Scientist: The target is a 2Fe-2S ferredoxin-type domain-containing protein from Alteromonadaceae: MSQQEGRVIAGGIEVVVDGHHKSILEAYEQAGFTPEFHCREGVCGACRTTLVKGEVEYTQSPLANIPKGQILSCCSKPKGTIEVAELPPFKRKIA

The starting antibody Fv, numbered sequentially along each chain, is: VH: QITLKESGPTLVKPTQTLTLTCTFSGFSLTTSGIGVSWIRQPPGKALEWLASINSADAKVYNPSLKSRLTVTKDTSKNQVVLTMTNMDPVDTATYYCAREDSTGLDYWGQGTLVTVSS VL: DIQMTQSPSSLSTSVGDRVTITCRASQDVESAVAWYQQKPGKAPKLLIYDASSLQSGVASRFSGSGSGTDFTFTISSLQPEDVATYFCQQLYSPFLTFGQGTKLEIK

Folding the sequences together gives this model.
Amino acid sequence: MSQQEGRVIAGGIEVVVDGHHKSILEAYEQAGFTPEFHCREGVCGACRTTLVKGEVEYTQSPLANIPKGQILSCCSKPKGTIEVAELPPFKRKIA
Amino acid sequence: QITLKESGPTLVKPTQTLTLTCTFSGFSLTTSGIGVSWIRQPPGKALEWLASINSADAKVYNPSLKSRLTVTKDTSKNQVVLTMTNMDPVDTATYYCAREDSTGLDYWGQGTLVTVSS
Amino acid sequence: DIQMTQSPSSLSTSVGDRVTITCRASQDVESAVAWYQQKPGKAPKLLIYDASSLQSGVASRFSGSGSGTDFTFTISSLQPEDVATYFCQQLYSPFLTFGQGTKLEIK
Repeated sequence: MSQQEGRVIAGGIEVVVDGHHKSILEAYEQAGFTPEFHCREGVCGACRTTLVKGEVEYTQSPLANIPKGQILSCCSKPKGTIEVAELPPFKRKIA
Repeated sequence: QITLKESGPTLVKPTQTLTLTCTFSGFSLTTSGIGVSWIRQPPGKALEWLASINSADAKVYNPSLKSRLTVTKDTSKNQVVLTMTNMDPVDTATYYCAREDSTGLDYWGQGTLVTVSS
Repeated sequence: DIQMTQSPSSLSTSVGDRVTITCRASQDVESAVAWYQQKPGKAPKLLIYDASSLQSGVASRFSGSGSGTDFTFTISSLQPEDVATYFCQQLYSPFLTFGQGTKLEIK
């Protein structure tokens, strides 16, 4: 069974989400971004982001209210390639 | 010893696609926080960053060129590949690959001059 | 897109003189600025990172300072081998940008 890769794009940035990531948020962290979260489980809504194109699948049913056009990155994965309005801050300066 | 070297065609005709390979040694693109960037410099002009790819396969493209650029990696071969479509004479430049870490672009290849002419 | 504006664009001065090059960012980049030296026909070489930190193996006559939007690169006493073009670069954004360069020559 091959791993299915998904992608999240925002402007000129592309982040791969593959089978060993539990969520979009985890893929962001591995790629060097610093996503905002509180619970990681879809309860608090702190990981909300605007979905511009495409669809996600949720790894668990979110309890937080999700406004139309938004997704919870902490408990979702992309279906193929998706576009979001913005990525979390990127911290290149680590040391 | 960390080294990088650019390879690919030195002459490309307008509208053709340029494919450049960066082959590196002395580091692995599996190490967290390490990336490879592509930069070009037209003769006598400023440096222009094109694209970057890191160990986590995050890719970042210069927004003004993103529709023309693709960057990929092959970690088993220690290679990063840049593809740039629809080449034009204004794209004539020396193309560099460089290692990126938290300090900046700390090791550079020697560069390869790519001329776009009929 | 974060622009980096260098000044001056060229500079001619004497061996032993103090050289100052400035770089201004179009928005706050904290200390995420690097300086590069490029000699004719060669690739750039990283000299200064994080605005003021000296890269390993780089001569101590090179220094940098600044934070936010205004950055300064200094050669305390110019040597003949320092003839080169110098570039600043911001690394605050995922989208890297360079200054336009300062060509340094000896009178």

Colleague: All the structures and binding effects we discuss are computed rather than measured.

Scientist: What does changing heavy-chain Ala56 to Leu, in CDR-H2, do?

Colleague: It is predicted to weaken binding greatly. Alanine rests against the target's helical residues Gln30 and Ala31, and with leucine the complex cannot be modelled reliably. The larger side chain may fit poorly here, but there are no new contacts to confirm that. The starting design remains the running best.

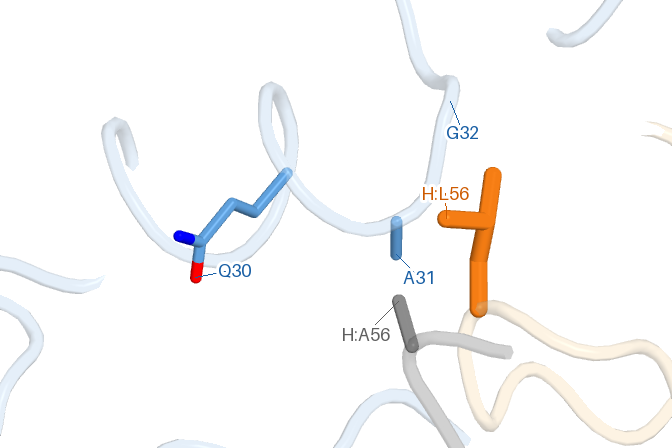
Heavy-chain Ala56 to Leu, with the old side chain gray, the new one orange and target Gln30, Ala31 and Gly32 blue. These views use one predicted model apiece and draw its polar contacts as dashes; only those that persist from model to model count as bonds in the text.

Scientist: What about light-chain Pro94 to Asn, in CDR-L3?

Colleague: Predicted affinity is about the same. Proline lies against target Ile13 and Phe90. Asparagine keeps both, reaches Phe33 and hydrogen-bonds to the Phe90 backbone, but light-chain Ser93 loses its backbone hydrogen bond to target Arg92. These changes may cancel, and proline stays.

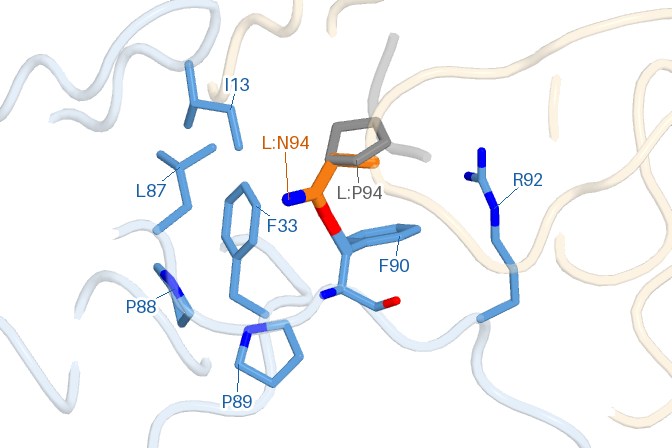
Light-chain Pro94 to Asn among target residues including Ile13, Phe33, Phe90 and Arg92.

Scientist: And heavy-chain Thr30 to Ser, in CDR-H1?

Colleague: The calculation has no real preference. Neither residue holds a contact with the target, so removing a methyl group probably matters little. Heavy-chain Asp57 comes near a negative charge on the target, without evident cost. Threonine is retained.

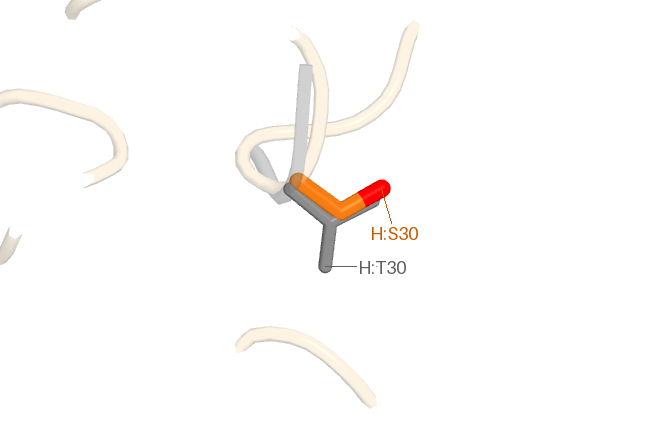
Heavy-chain Thr30 to Ser, with no target residue near enough to draw.

Scientist: How does a candidate pairing light-chain Leu91 to Glu with Pro94 to Lys fare?

Colleague: That is a large predicted loss, and it is dropped. In CDR-L3, Leu91 touches target Arg92 and hydrogen-bonds to it through its backbone, while Pro94 meets Ile13 and Phe90. The candidate has no dependable binding geometry. Placing lysine's charge against those hydrophobic residues could be costly, though either substitution could be responsible.

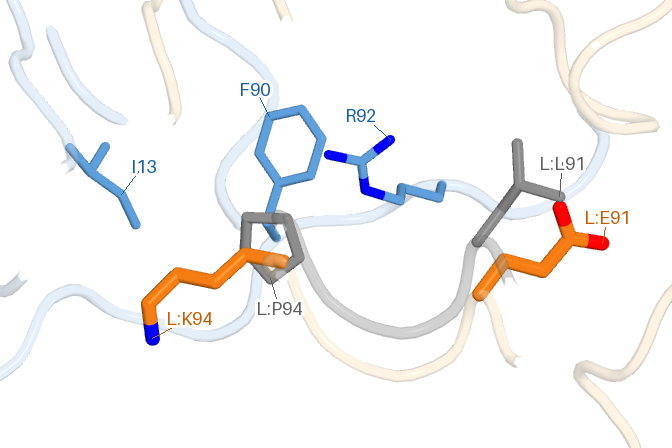
Light-chain Leu91 to Glu and Pro94 to Lys beside target Ile13, Phe90 and Arg92.

Scientist: What happens with light-chain Phe95 to His, in the same loop?

Colleague: It is expected to reduce affinity sharply. Phenylalanine covers target Gly12 and Ile13, and with histidine the antibody cannot be placed with confidence. Glycine leaves its backbone exposed for a flat ring to lie on, and a smaller, more polar ring probably serves that surface poorly. Phenylalanine stays.

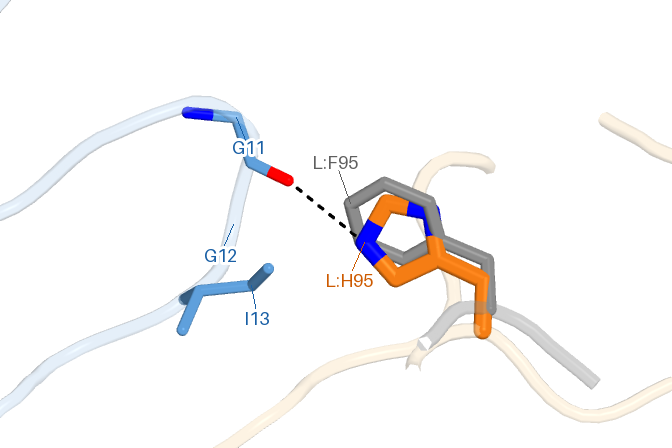
Light-chain Phe95 to His beside target Gly11, Gly12 and Ile13.

Scientist: What about light-chain Ser31 to Thr with Ala32 to Ser, in CDR-L1?

Colleague: Binding is predicted to be essentially unchanged. Neither position engages the target consistently before or after, which may be why these modest substitutions are tolerated. Neither is adopted.

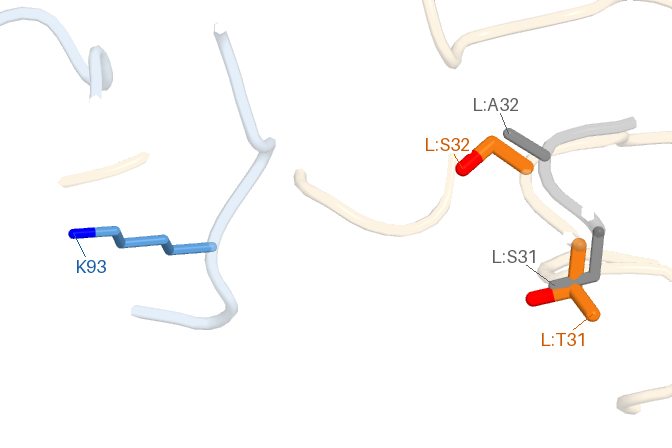
Light-chain Ser31 to Thr and Ala32 to Ser, shown with target Lys93.

Scientist: And heavy-chain Tyr61 to His together with light-chain Pro94 to Tyr?

Colleague: The pair is strongly disfavored by the calculation. Heavy-chain Tyr61, in CDR-H2, sits against target Gly12, and their backbones share a hydrogen bond. Histidine could in principle keep that bond, while tyrosine might crowd proline's place by target Ile13 and Phe90. With no trustworthy model of the candidate, the cause remains open. We keep the starting design.

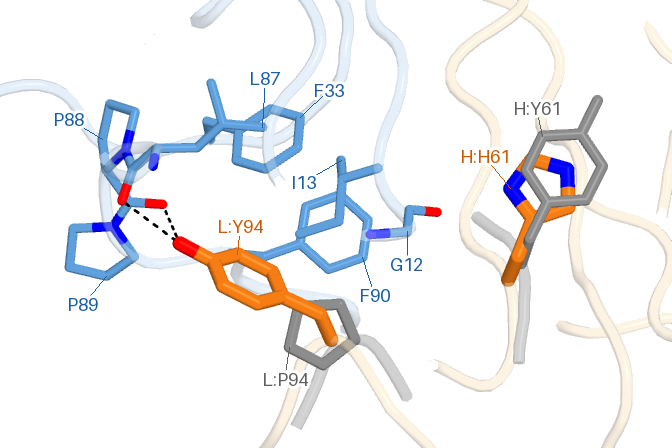
Heavy-chain Tyr61 to His and light-chain Pro94 to Tyr near target residues including Gly12, Ile13, Phe33 and Phe90.

Scientist: What comes of heavy-chain Lys59 to Leu, in CDR-H2, with Ser102 to Gly, in CDR-H3?

Colleague: A large predicted gain, making this candidate the running best. Lysine puts a positive charge near target Arg7. Leucine removes that charge while keeping the contact and backbone hydrogen bond with target Glu14. Serine leans on target Arg92, whereas glycine only grazes Arg92, Lys93 and Ile94.

Elsewhere, heavy-chain Ile34 meets target Ala95, and heavy-chain Asp57 gains a backbone hydrogen bond with target Val16, although it also nears the like-charged Asp18. Relief of repulsion and a more flexible CDR-H3 are both plausible reasons, and neither substitution can take the credit alone.

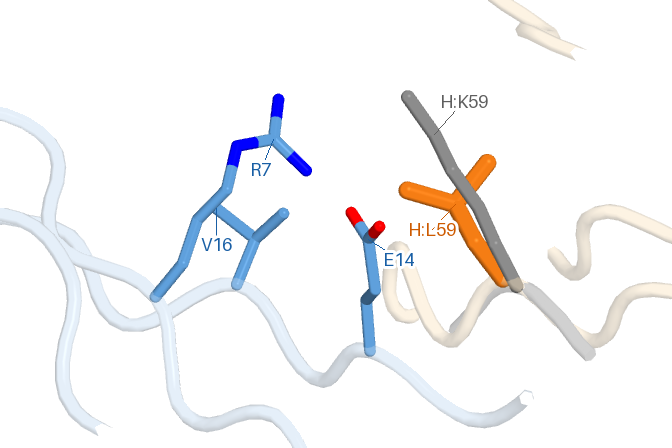
Heavy-chain Lys59 to Leu beside target Arg7, Glu14 and Val16.

Scientist: What does heavy-chain Ala56 to Leu do on this background?

Colleague: It is predicted to weaken binding, so it is not kept here. Leucine retains the contact with target Gln30 but exchanges Ala31 for Lys93. Alanine may simply nestle closer to the helix.

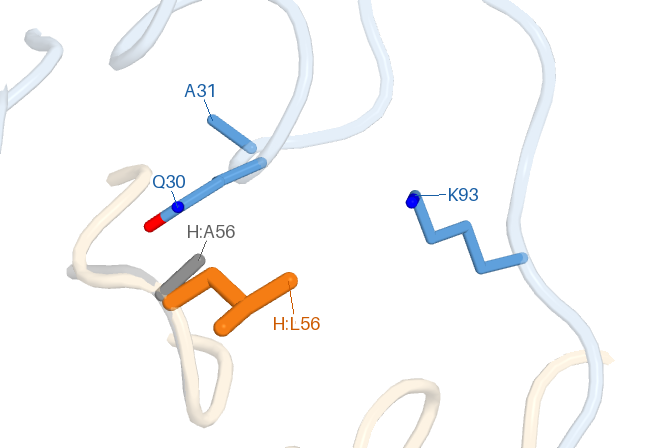
Heavy-chain Ala56 to Leu beside target Gln30, Ala31 and Lys93.

Scientist: How about light-chain Pro94 to Trp?

Colleague: Expected affinity falls steeply, and proline is retained. Its fit against target Ile13 and Phe90 gives way to an uncertain arrangement of the complex. Since asparagine is tolerated, while candidates with lysine, tyrosine or tryptophan here all fare badly, I infer a size limit, though of those three only tryptophan appears alone.

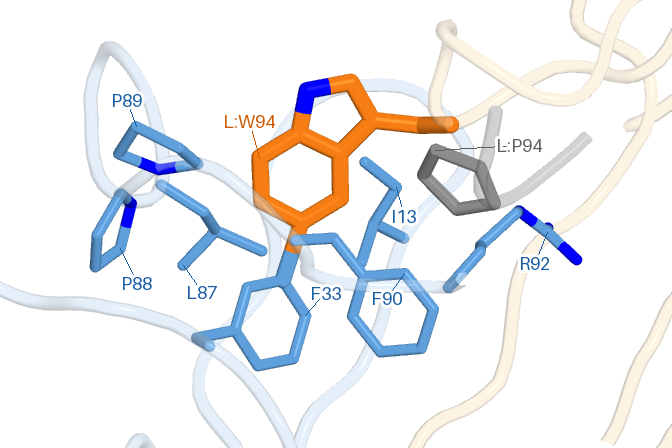
Light-chain Pro94 to Trp among target residues including Ile13, Phe33 and Phe90.

Scientist: And heavy-chain Glu100 to Gln with Asp101 to Ile, in CDR-H3?

Colleague: Together they are predicted to weaken binding greatly. Glu100 forms a salt bridge with target Arg92, and Asp101 shares a backbone hydrogen bond with target Ala95. The candidate yields no convincing complex and is set aside. Removing two negative charges near the target's basic tail may be the cost, but their effects cannot be separated.

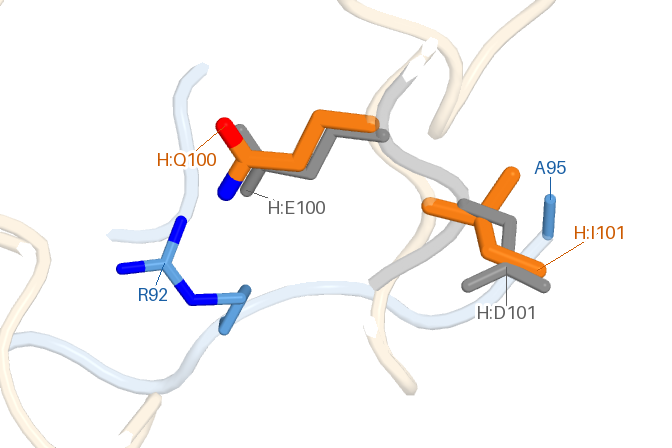
Heavy-chain Glu100 to Gln and Asp101 to Ile, laid onto the earlier design's pose beside target Arg92 and Ala95.

Scientist: What does heavy-chain Gly102 to Asp give?

Colleague: A predicted loss, so glycine stays. Despite its complementary charge, aspartate only skims target Arg92, Lys93 and Ile94, as glycine does. Light-chain Pro94 and Leu96 gain contacts with Arg92, but heavy-chain Ile34 and Asp101 lose target Ala95, and heavy-chain Ala58 loses target Ala31. Aspartate may shift how the tail lies against the antibody.

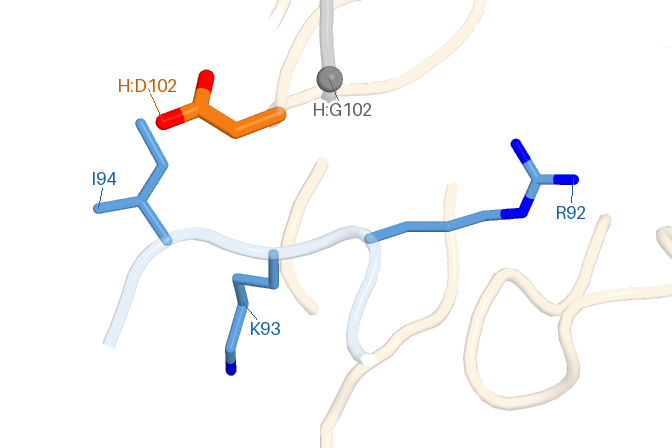
Heavy-chain Gly102 to Asp beside target Arg92, Lys93 and Ile94.

Scientist: What about heavy-chain Ala56 to Leu with Ala58 to Met, both in CDR-H2?

Colleague: This pair is expected to enhance affinity and joins the running best. Ala58 touches target Ala31, whereas methionine reaches Phe33 and Phe90. Leu56 keeps target Gln30 but leaves Ala31. Light-chain Glu30 also gains a salt bridge with target Lys91, while heavy-chain Asn54 loses its hydrogen bond to the Ala31 backbone. Because Leu56 alone is disfavored on the same background, the gain points to Met58, probably through burial against the aromatic rings.

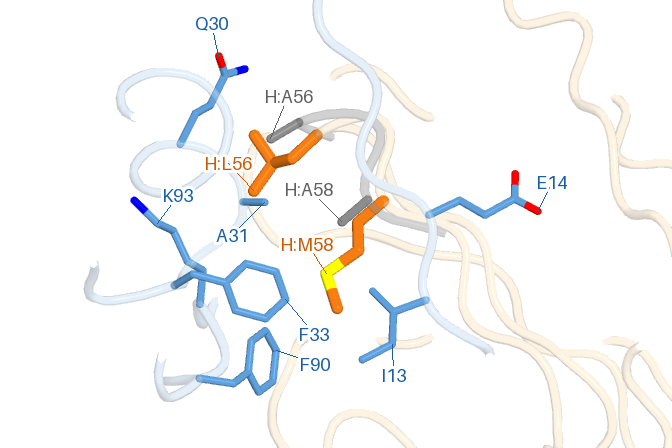
Heavy-chain Ala56 to Leu and Ala58 to Met among target residues including Gln30, Ala31, Phe33 and Phe90.

Scientist: How does heavy-chain Asp101 to Trp with light-chain Phe95 to Met compare?

Colleague: The calculation strongly disfavors it, and neither substitution is kept. Tryptophan touches target Ala95 but lacks aspartate's backbone hydrogen bond to it, and heavy-chain Ile34 loses Ala95 too. Methionine still meets target Gly12 and Ile13, though without a flat ring. A disturbed tail, poorer coverage of Gly12, or both could explain the result.

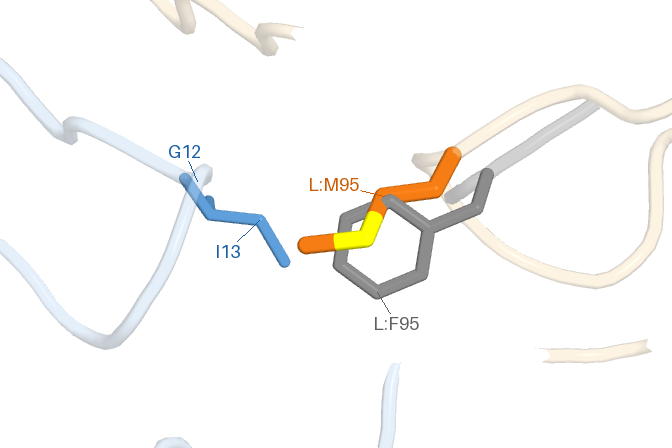
Light-chain Phe95 to Met beside target Gly12 and Ile13.

Scientist: And light-chain Leu91 to Trp with Leu96 to Trp, in CDR-L3?

Colleague: They are expected to reduce affinity greatly, so both leucines remain. The Leu91 backbone hydrogen-bonds to target Arg92, which Leu96 only brushes. No reliable placement emerges for the candidate. Two bulky rings might crowd out the arginine, but that is an inference.

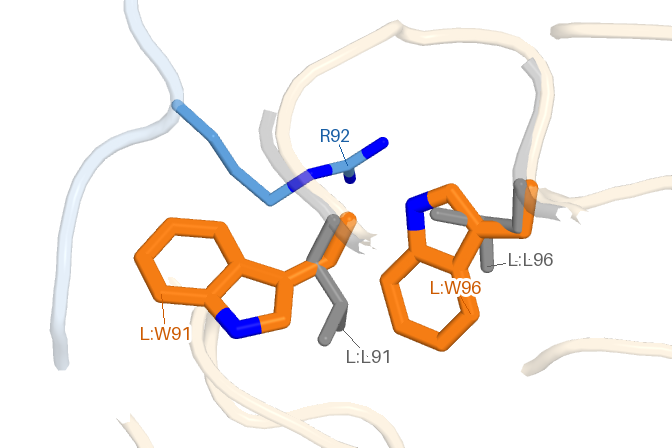
Light-chain Leu91 to Trp and Leu96 to Trp beside target Arg92.

Scientist: What happens with heavy-chain Met58 to Leu?

Colleague: It is predicted to strengthen binding, and the candidate becomes the running best. Leucine keeps target Phe33 and Phe90 and adds Ala31, although heavy-chain Leu59 now holds target Glu14 only through the backbone. A branched side chain with less freedom than methionine may fill this hydrophobic patch more snugly.

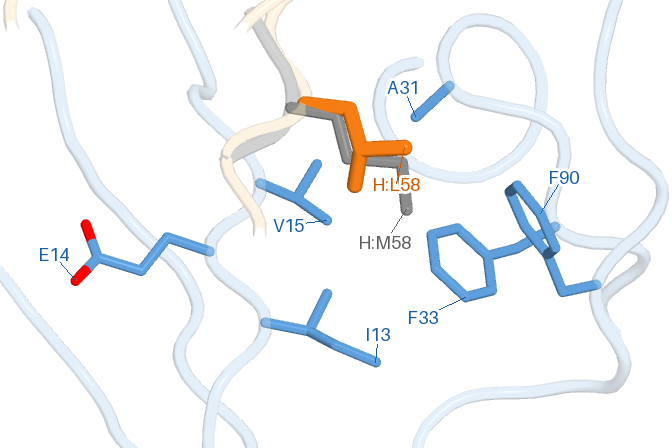
Heavy-chain Met58 to Leu among target residues including Ala31, Phe33 and Phe90.

Scientist: What about heavy-chain Ser32 to Tyr, in CDR-H1, with light-chain Leu91 to Lys?

Colleague: There is no appreciable predicted change, and the running best stands. Serine scarcely reaches target Ala95, while tyrosine lies against Lys93. Lysine keeps the backbone hydrogen bond to target Arg92 and also rests against it, and heavy-chain Asp57 gains a hydrogen bond to target Gln30. The contacts do not explain why these additions bring no benefit.

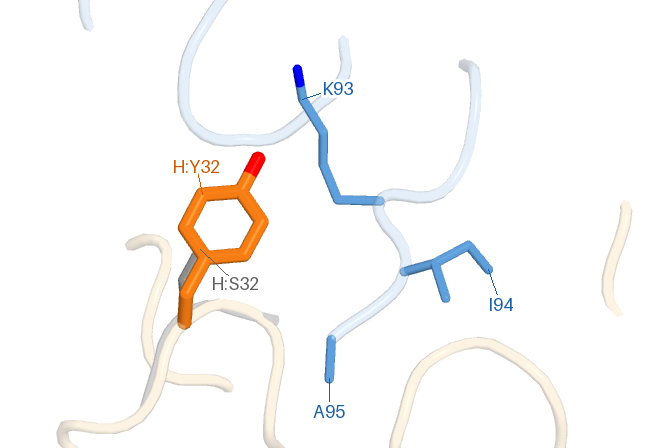
Heavy-chain Ser32 to Tyr beside target Lys93, Ile94 and Ala95.

Scientist: And heavy-chain Leu59 to Asp?

Colleague: That brings a large predicted loss, so leucine stays. Its backbone pairs with target Glu14, whereas aspartate leaves the complex poorly defined. Aspartate might attract target Arg7, but it would also sit near the negative Glu14. With lysine and aspartate each facing a like charge, a neutral residue may suit this spot best.

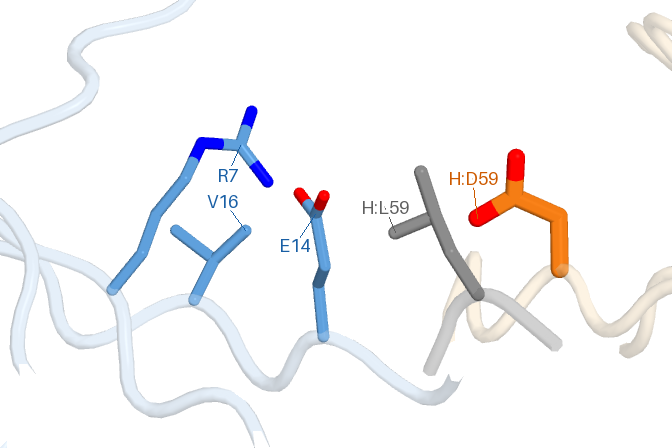
Heavy-chain Leu59 to Asp beside target Arg7, Glu14 and Val16.

Scientist: Which candidate is best overall?

Colleague: The one carrying heavy-chain Ala56 to Leu, Ala58 to Leu, Lys59 to Leu and Ser102 to Gly, with the light chain unchanged. It is predicted to bind far more strongly than the starting design, with a confidently modelled interface. Its sequence is: VH: QITLKESGPTLVKPTQTLTLTCTFSGFSLTTSGIGVSWIRQPPGKALEWLASINSLDLLVYNPSLKSRLTVTKDTSKNQVVLTMTNMDPVDTATYYCAREDGTGLDYWGQGTLVTVSS VL: DIQMTQSPSSLSTSVGDRVTITCRASQDVESAVAWYQQKPGKAPKLLIYDASSLQSGVASRFSGSGSGTDFTFTISSLQPEDVATYFCQQLYSPFLTFGQGTKLEIK

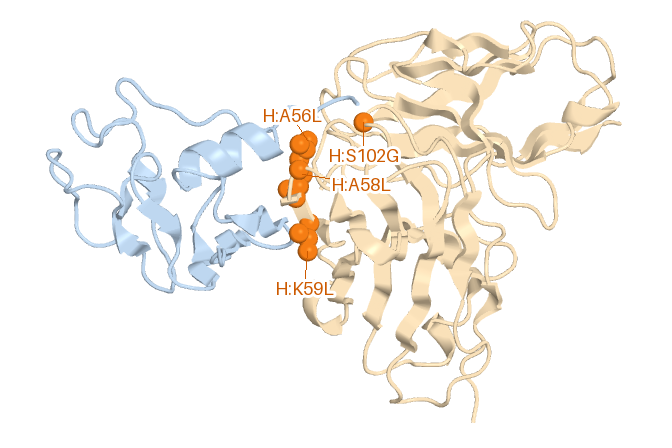
The whole final complex, with the target pale blue, the antibody pale orange and side chains that differ from the start as orange spheres.

Scientist: So what does this target want from a binder?

Colleague: The predictions favor a CDR-H2 that pairs backbone to backbone with the target, heavy-chain Asp57, Leu59 and Tyr61 meeting Val16, Glu14 and Gly12. The clearest side-chain preference is for a medium-sized hydrophobic residue at heavy-chain position 58, leucine over methionine, against target Ala31, Phe33 and Phe90. They also favor a compact residue at light-chain position 94 and phenylalanine at 95, around target Ile13.

Along the target's basic tail, the favored design keeps light-chain Glu30 at Lys91, the backbones of light-chain Leu91 and Ser93 at Arg92, and heavy-chain Ile34 and Asp101 at Ala95. Neutral leucine at heavy-chain position 59 and glycine at 102 are favored as a pair, while Leu56 is carried along with no demonstrated benefit of its own.

The predictions argue against aspartate at heavy-chain position 59 or 102, tryptophan at light-chain 94 and histidine at light-chain 95. On the less certain evidence of paired substitutions, they also disfavor stripping the acidic residues from CDR-H3 or putting bulky rings around target Arg92.